User: The target is a bacterial HicB-like antitoxin domain-containing protein.

Target sequence: MLFTVIVSKEDNWYIAKCVENSVASQGKTIEEAIANLKETLELYYEGEEIQKPQMPPLITTIEVAV

Starting nanobody, numbered sequentially: QVQLVESGGGLVQPGGSLRLSCAASGFTIRFIIMGWYRQAPGKQRELVARFVNEDATKYADSVKGRFTISGDNAKNTVYLQMNSLKPEDTAVYYCNARGPPSHFGGDKGEYWGQGTQVTVSS

Co-folded model of the target and the binder:
């Protein structure tokens, strides 16, 4: 099952957040933060009946003159 | 060192309320699956409520609408507000933490508190 992840930086940590359920994790590198999030998601759904997400979000960026 | 300390248990009449607290130390609860479990005499330990990141909650069917799990990242503390208590809620309530071992700074990915007794009786 695919999940959507947004990575941000807080101080010296990268924060990986799952968009579909708001589960989050952290790491010193982007790769570490994503790996920790994956492990946390696996624990979060352990022994659960998983509800399928509707449709993966479409993600883009826009430029605004500011 | 990882430590989970429960408090707030006690004796209460049916229909009453209690608020349990779980103070965590040695790790930050923000990225950890925090939960409350309970075990009545002669029964298996069961999930009551859990969440992560002050969100992503799940409740046992038997407590939905009566119990609320919440957290305060600044105090590194998790709460269980228990309303409309019934004799069937009588149990030892345990705080639980699960997550990547690195988030606890060691080899283990799961920790338990010592438990706090909740007794609902006339």
């Amino acid at each position: 099952m695919l999940f959507t992840v947004i990575v941000s930086k807080e101080d010296n940590w990268y924060i990986a957040k799952c968009v579909e359920n708001s589960v989050a994790s952290q790491g010193k590198t982007i790769e570490e933060a994503i790996a920790n999030l994956k492990e946390t998601l696996e624990l979060y759904y352990e022994g659960e009946e998983i509800q399928k997400p509707q449709m993966p979000p479409l993600i883009t960026t826009i430029e605004v003159a500011v | 060192q990882v430590q989970l300390v429960e408090s707030g248990g006690g004796l209460v009449q049916p229909g009453g309320s209690l608020r349990l607290s779980c103070a965590a130390s040695g790790f930050t609860i923000r990225f950890i699956i925090m939960g409350w479990y309970r075990q009545a005499p002669g029964k298996q330990r069961e999930l009551v409520a859990r969440f992560v990141n002050e969100d992503a909650t799940k409740y046992a069917d038997s407590v939905k609408g009566r119990f609320t799990i919440s957290g305060d990242n600044a105090k590194n503390t998790v709460y269980l507000q228990m309303n409309s208590l019934k004799p069937e809620d009588t149990a030892v309530y345990y705080c639980n933490a699960r997550g990547p071992p690195s988030h606890f700074g060691g080899d283990k990915g799961e920790y338990w508190g010592q438990g706090t007794q909740v007794t609902v009786s006339s």

All structures and binding outcomes here are computed predictions, not experimental measurements.

The first round changes the binder's Pro101 to Arg in CDR3, where the proline grazes the target's Glu39. Is binding preserved?

Advisor: Yes, predicted binding is essentially preserved. Arginine also only grazes Glu39, forming no salt bridge despite the opposite charges. The starting design remains the incumbent, the best so far.

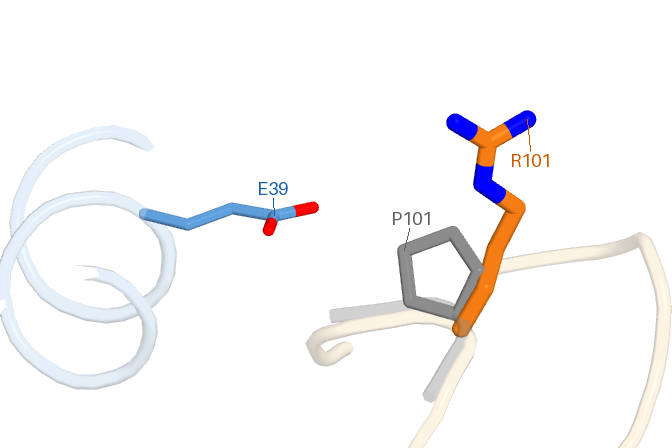
Pro101 to Arg near the target's Glu39, with the old side chain gray, the new one orange and target residues blue. Throughout, dashed lines are the polar contacts of just the one model drawn; the discussion ignores those that don't recur across predictions.

User: Also in CDR3, Gly99 lightly touches the target's Leu43. Is binding lower or higher after Gly99 to Glu?

Advisor: Much lower, by prediction, and the replacement is dropped. The binder no longer has a reliable modelled placement, so no new contacts can be described. A charged side chain may not fit beside that hydrophobic leucine.

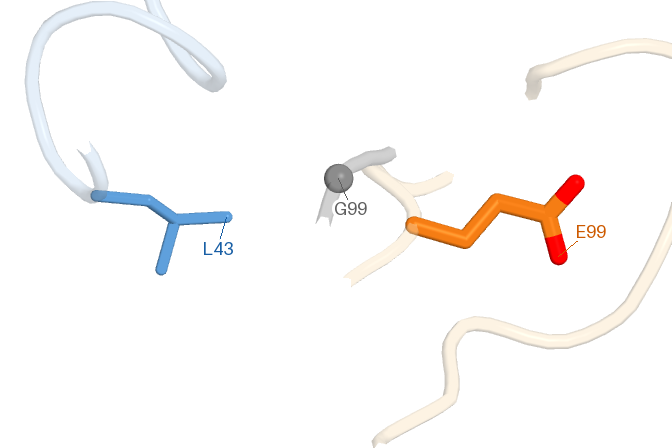
Gly99 to Glu, with the target's Leu43.

User: Asn53 in CDR2 hydrogen-bonds to the backbone of the target's Ser22 and rests against Ala24. Characterise the effect of Asn53 to Leu.

Advisor: Unfavourable: predicted binding suffers, and the incumbent stands. Leucine finds no stable contact, and the binder's Arg50 stops packing against the target's Tyr44. This exposed stretch of backbone probably needs a hydrogen-bonding partner, which a hydrocarbon side chain cannot be.

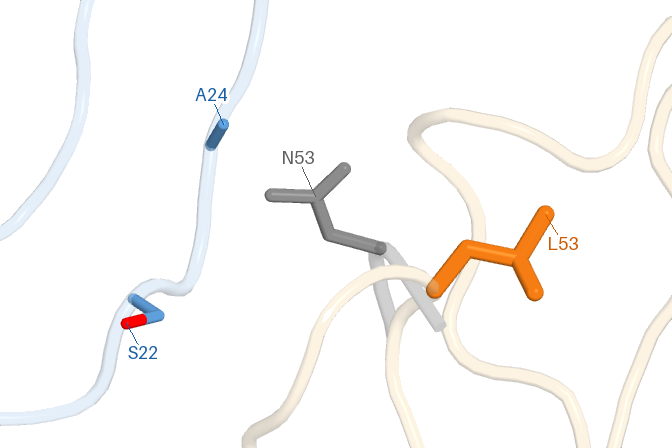
Asn53 to Leu, with the target's Ser22 and Ala24.

User: Ile33 in CDR1 lies against Thr40, Leu43 and Tyr44 on a target helix. How does Ile33 to Phe affect recognition?

Advisor: Predicted recognition suffers, so isoleucine stays. Phenylalanine touches the same residues, but the binder loses Arg50's packing and Ala56's backbone hydrogen bond with the target's Tyr44, along with Lys58's packing on Glu48. The bulkier ring may push CDR2 away.

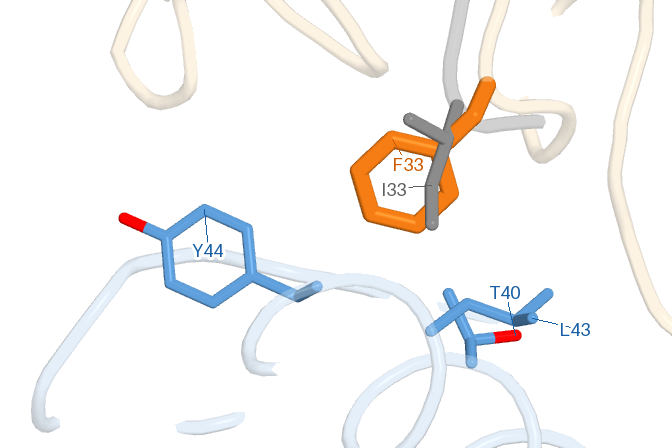
Ile33 to Phe, with the target's Thr40, Leu43 and Tyr44.

User: Phe31 in CDR1 covers the target's strand residues Ile15, Ala24, Ser25 and Gln26. Does binding survive Phe31 to Asn?

Advisor: It is predicted to weaken, and the replacement is discarded. Asparagine keeps Ala24 and Ser25 and hydrogen-bonds to Gln26, but no longer reaches Ile15. The new bond apparently cannot make up for the broad hydrophobic cover of the ring.

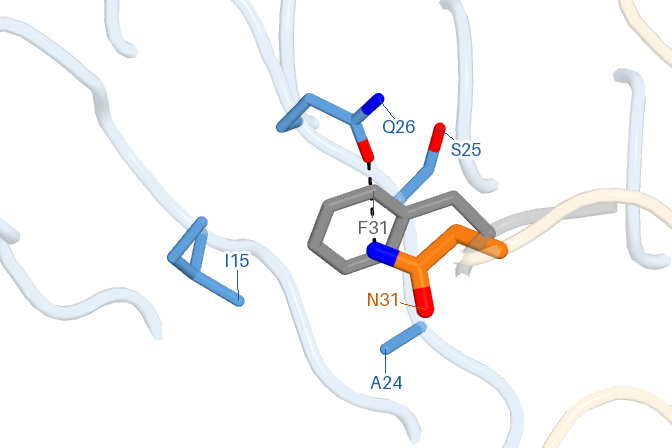
Phe31 to Asn, with the target's Ile15, Ala24, Ser25 and Gln26.

User: Back to Gly99, at the edge of the target's Leu43. Does Gly99 to Ser lower or raise binding?

Advisor: It lowers predicted binding, so glycine stays. Serine still only brushes Leu43, while the binder's Asn53, Pro100 and His103 lose their respective contacts with the target's Ser22 backbone, Asn36 and Gln26. Even a small, uncharged side chain seems to disturb how the loop sits.

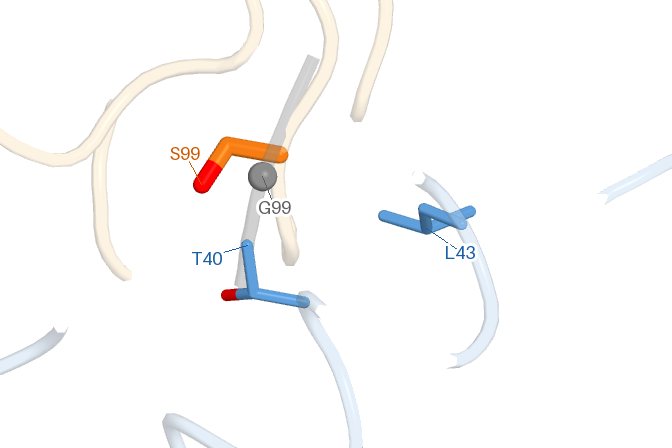
Gly99 to Ser, with the target's Thr40 and Leu43.

User: Characterise Ile33 to Val, where the isoleucine meets the target's Thr40, Leu43 and Tyr44.

Advisor: Favourable: predicted binding improves, and this becomes the incumbent. Valine keeps Leu43 and Tyr44 but releases Thr40. The binder's Arg50 gains a salt bridge to the target's Glu46 and a hydrogen bond to its backbone. The backbone hydrogen bond to the target's Tyr44 passes from the binder's Ala56 to Thr57, and Asp55 stops packing on the target's Ser22. Given the phenylalanine result, less bulk here plausibly lets CDR2 settle better.

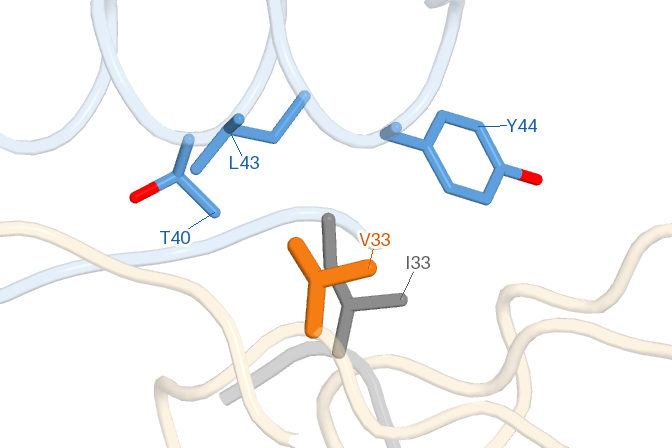
Ile33 to Val, with the target's Thr40, Leu43 and Tyr44.

User: In this incumbent, Lys58 of CDR2 lies along the target's Tyr44, Tyr45 and Glu48, forming a salt bridge with the glutamate. What does Lys58 to Ile do to recognition?

Advisor: Predicted recognition improves, and Ile58 joins Val33 in the incumbent. Isoleucine keeps the packing without the salt bridge. The binder's Asn53 and Ala56 gain packing on the target's Ala24 and Val23 respectively, though Arg50 loses its salt bridge to Glu46. A branched hydrophobic side chain probably suits the tyrosines well enough to outweigh charge pairing, which is often worth little near water.

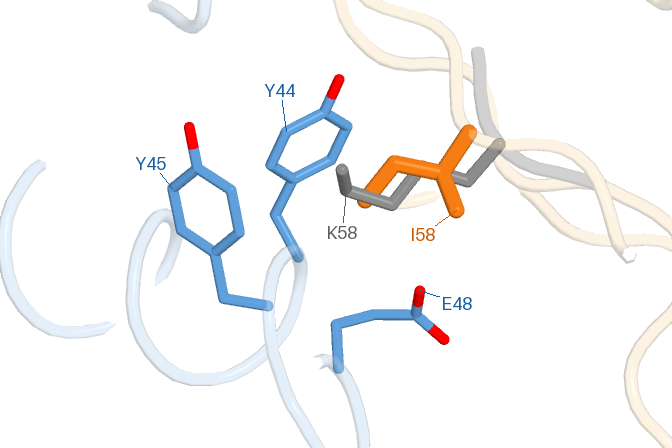
Lys58 to Ile, with the target's Tyr44, Tyr45 and Glu48.

User: Ala56 in CDR2 now sits against the target's Val23 and Tyr44. Is binding preserved with Ala56 to Glu?

Advisor: No, it is predicted to fall, and alanine stays. Glutamate keeps that packing, extends to the target's Asn21 and Ser22, and hydrogen-bonds to Ser22 and Tyr44. The binder's Asn53 shifts its hydrogen bond from the target's Ser22 backbone to Ala24's. The added contacts don't explain the decline; partly burying a charge may cost more than they return.

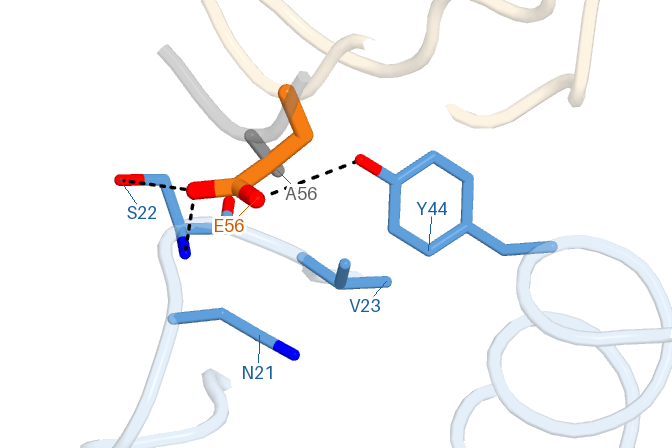
Ala56 to Glu, with the target's Asn21, Ser22, Val23 and Tyr44.

User: From the same spot against the target's Val23 and Tyr44, is binding lower or higher after Ala56 to Asp?

Advisor: Lower in the prediction, so the incumbent holds. Aspartate also touches Asn21 and hydrogen-bonds to Ser22 and Tyr44 on the target, but gives up Val23. The binder's Asn53 leaves the target's Ala24, and His103 loses its hydrogen bond to Ser25. Both acids may be too large or too polar for this niche.

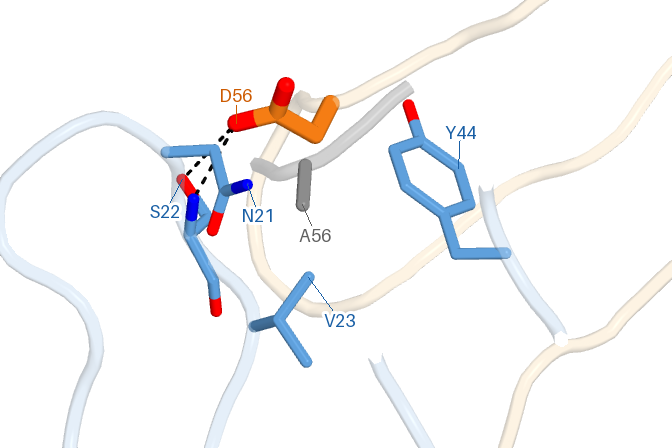
Ala56 to Asp, with the target's Asn21, Ser22, Val23 and Tyr44.

User: Gly99 now skims the target's Glu39 and Leu43. Characterise Gly99 to Met.

Advisor: Strongly unfavourable: predicted binding drops sharply, and methionine is rejected. It merely brushes Leu43. The binder's Pro100 moves from the target's Asn36 to Leu43, and Ser102 hydrogen-bonds to Asn36 instead. In CDR2, Asn53 loses the target's Ala24, and Asp55 its hydrogen bond to Ser22. Since a hydrophobic side chain also fares badly, space or backbone shape seems to matter more than polarity.

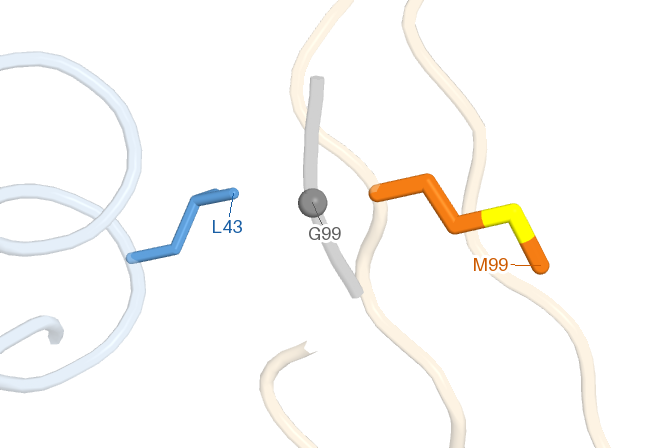
Gly99 to Met, with the target's Leu43.

User: Ser102 in CDR3 makes glancing contact with the target's Asn36. How does Ser102 to Thr affect recognition?

Advisor: Predicted recognition looks essentially the same, and the incumbent keeps serine. Threonine has no persistent target contact, suggesting that the original touch contributes little.

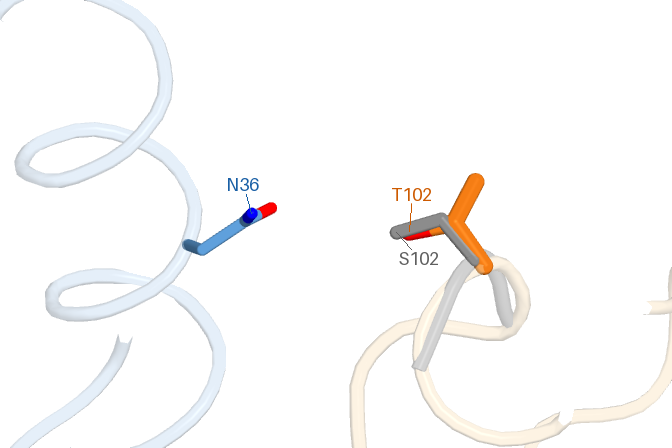
Ser102 to Thr, with the target's Asn36.

User: Is binding preserved with Gly99 to Thr, where glycine just reaches the target's Glu39 and Leu43?

Advisor: No, predicted binding is reduced, and glycine stays. Threonine only grazes Leu43. The contact shifts seen with methionine recur, and the binder's Ser102 additionally hydrogen-bonds to the target's Glu39. Serine and threonine cost less than the longer glutamate and methionine, consistent with a cramped position, although glycine's backbone freedom may also matter.

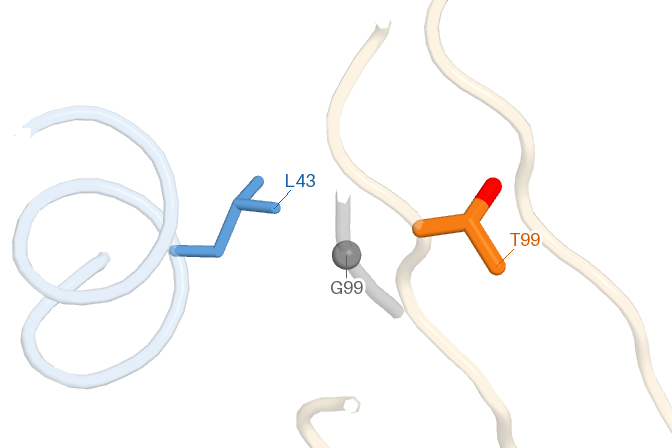
Gly99 to Thr, with the target's Leu43.

User: Arg98 in CDR3 leans on the target's Leu43 and forms a salt bridge with Glu46. Is binding lower or higher after Arg98 to Tyr?

Advisor: Far lower, as modelled, so arginine is retained. Tyrosine keeps the Leu43 packing but cannot form the salt bridge, and the binder's Asn53 slips off the target's Ala24. Unlike the charge at binder position 58, this one appears important, though the ring's shape could contribute too.

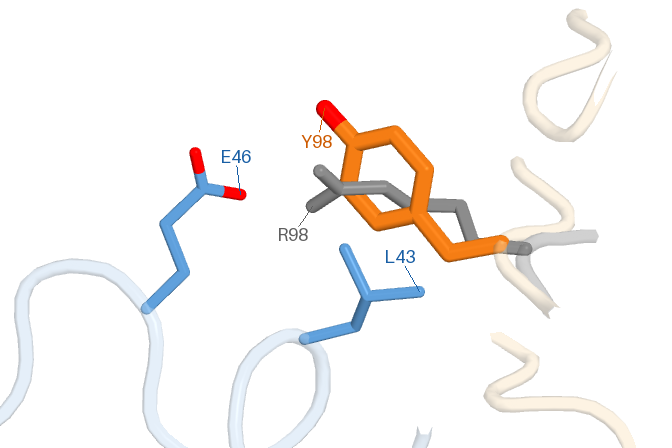
Arg98 to Tyr, with the target's Leu43 and Glu46.

User: Characterise Ala56 to Tyr, with the alanine again resting on the target's Val23 and Tyr44.

Advisor: Very unfavourable: predicted binding suffers greatly, and the incumbent is unchanged. The new tyrosine trades that packing for the target's Asn21, with a backbone hydrogen bond to Tyr44. The binder's Asn53 moves from the target's Ala24 toward Asn21 and Ser22, and Ile58 loses Tyr45. Alongside the acids, this uncharged ring points to size as the shared problem.

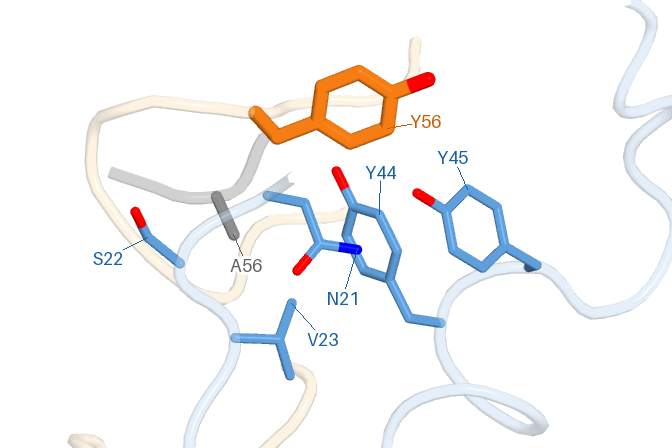
Ala56 to Tyr, with the target's Asn21, Ser22, Val23, Tyr44 and Tyr45.

User: Val52 in CDR2 also touches the target's Val23 and Tyr44. What does Val52 to Leu do to recognition?

Advisor: Predicted recognition improves, and Leu52 enters the incumbent. Leucine keeps the same partners, while the binder's Val33, Asn53 and Asp55 lose their respective contacts with the target's Leu43, Ala24 and Ser22. These changes don't explain the gain, but the longer side chain may fill the hydrophobic space between strand and helix more fully.

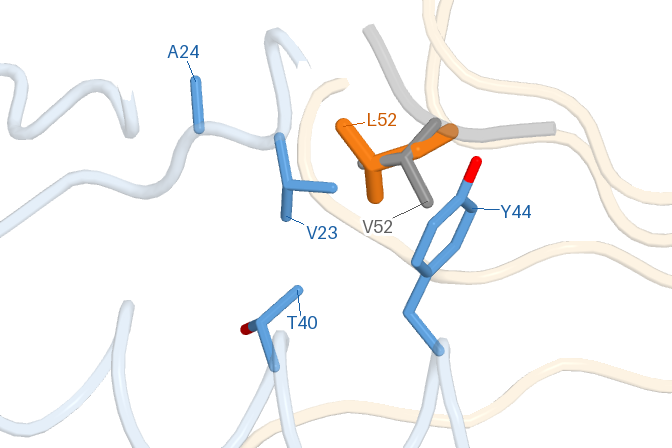
Val52 to Leu, with the target's Val23, Ala24, Thr40 and Tyr44.

User: Asp107 in CDR3 has no lasting contact with the target. Is binding preserved with Asp107 to Gly?

Advisor: Yes, it is predicted to be about the same, and the replacement is not carried forward. Glycine makes no steady contact either, so this position probably lies outside the interface.

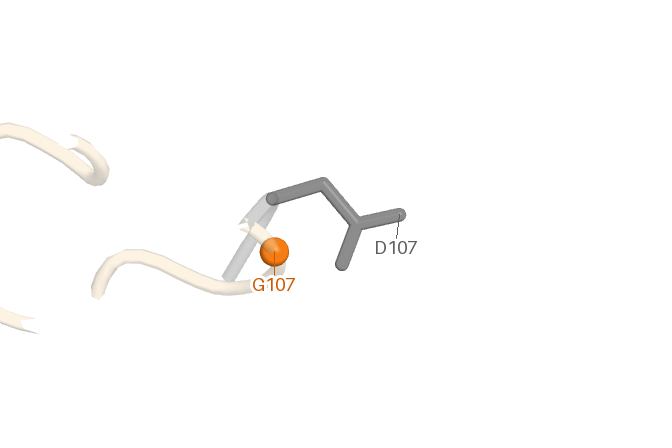
Asp107 to Gly, with no target residue close enough to draw.

User: Pro101 still grazes the target's Glu39. Is binding lower or higher after Pro101 to Ala?

Advisor: Neither; predicted binding is essentially the same, and proline stays. Alanine loses that faint contact. As arginine was also tolerated, this side chain seems to matter little.

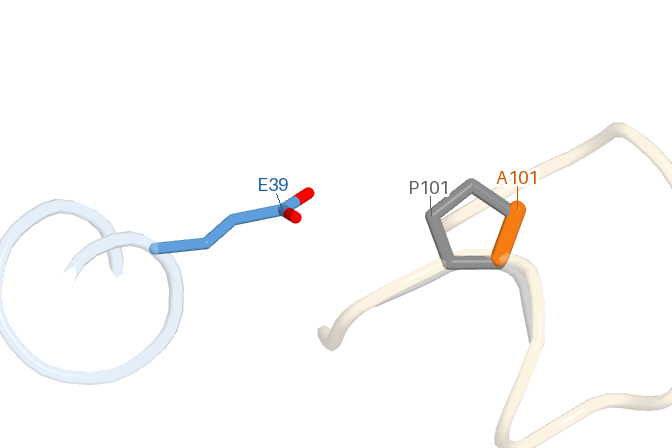
Pro101 to Ala, with the target's Glu39.

User: Which design is best overall, and what does this target want from a binder?

Advisor: The best carries Ile33 to Val, Val52 to Leu and Lys58 to Ile. It is predicted to bind far better than the starting design, with a confidently modelled interface.

Final sequence: QVQLVESGGGLVQPGGSLRLSCAASGFTIRFIVMGWYRQAPGKQRELVARFLNEDATIYADSVKGRFTISGDNAKNTVYLQMNSLKPEDTAVYYCNARGPPSHFGGDKGEYWGQGTQVTVSS

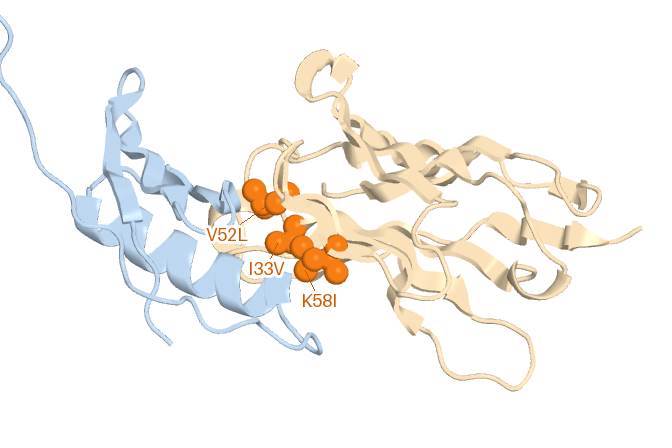
The whole final complex, with the target pale blue, the binder pale orange and side chains that differ from the start as orange spheres.

The predictions favour carefully sized hydrophobic packing around the target's Tyr44. On the binder, that means a compact valine at 33, leucine at 52 and a small alanine at 56, the latter two also meeting the target's Val23, and isoleucine at 58 against the target's Tyr44, Tyr45 and Glu48. They also favour the binder's aromatic Phe31 across the target's Ile15 and Ala24 to Gln26.

The favoured polar anchors are the binder's Asn53, bonded to the target's Ser22 backbone, and Arg98, paired with its Glu46. The binder's Arg30, Arg50, Thr57, Pro100 and His103 also make modelled contacts, but were never varied.

The predictions favour keeping the binder's Gly99, where every side chain tried does worse, and avoiding rings at 33 and 98, acids or bulk at 56, a small polar residue at 31 and a hydrophobic one at 53. Binder positions 101, 102 and 107 tolerate the replacements tried but gain nothing. Here, a close fit appears to count for more than extra hydrogen bonds.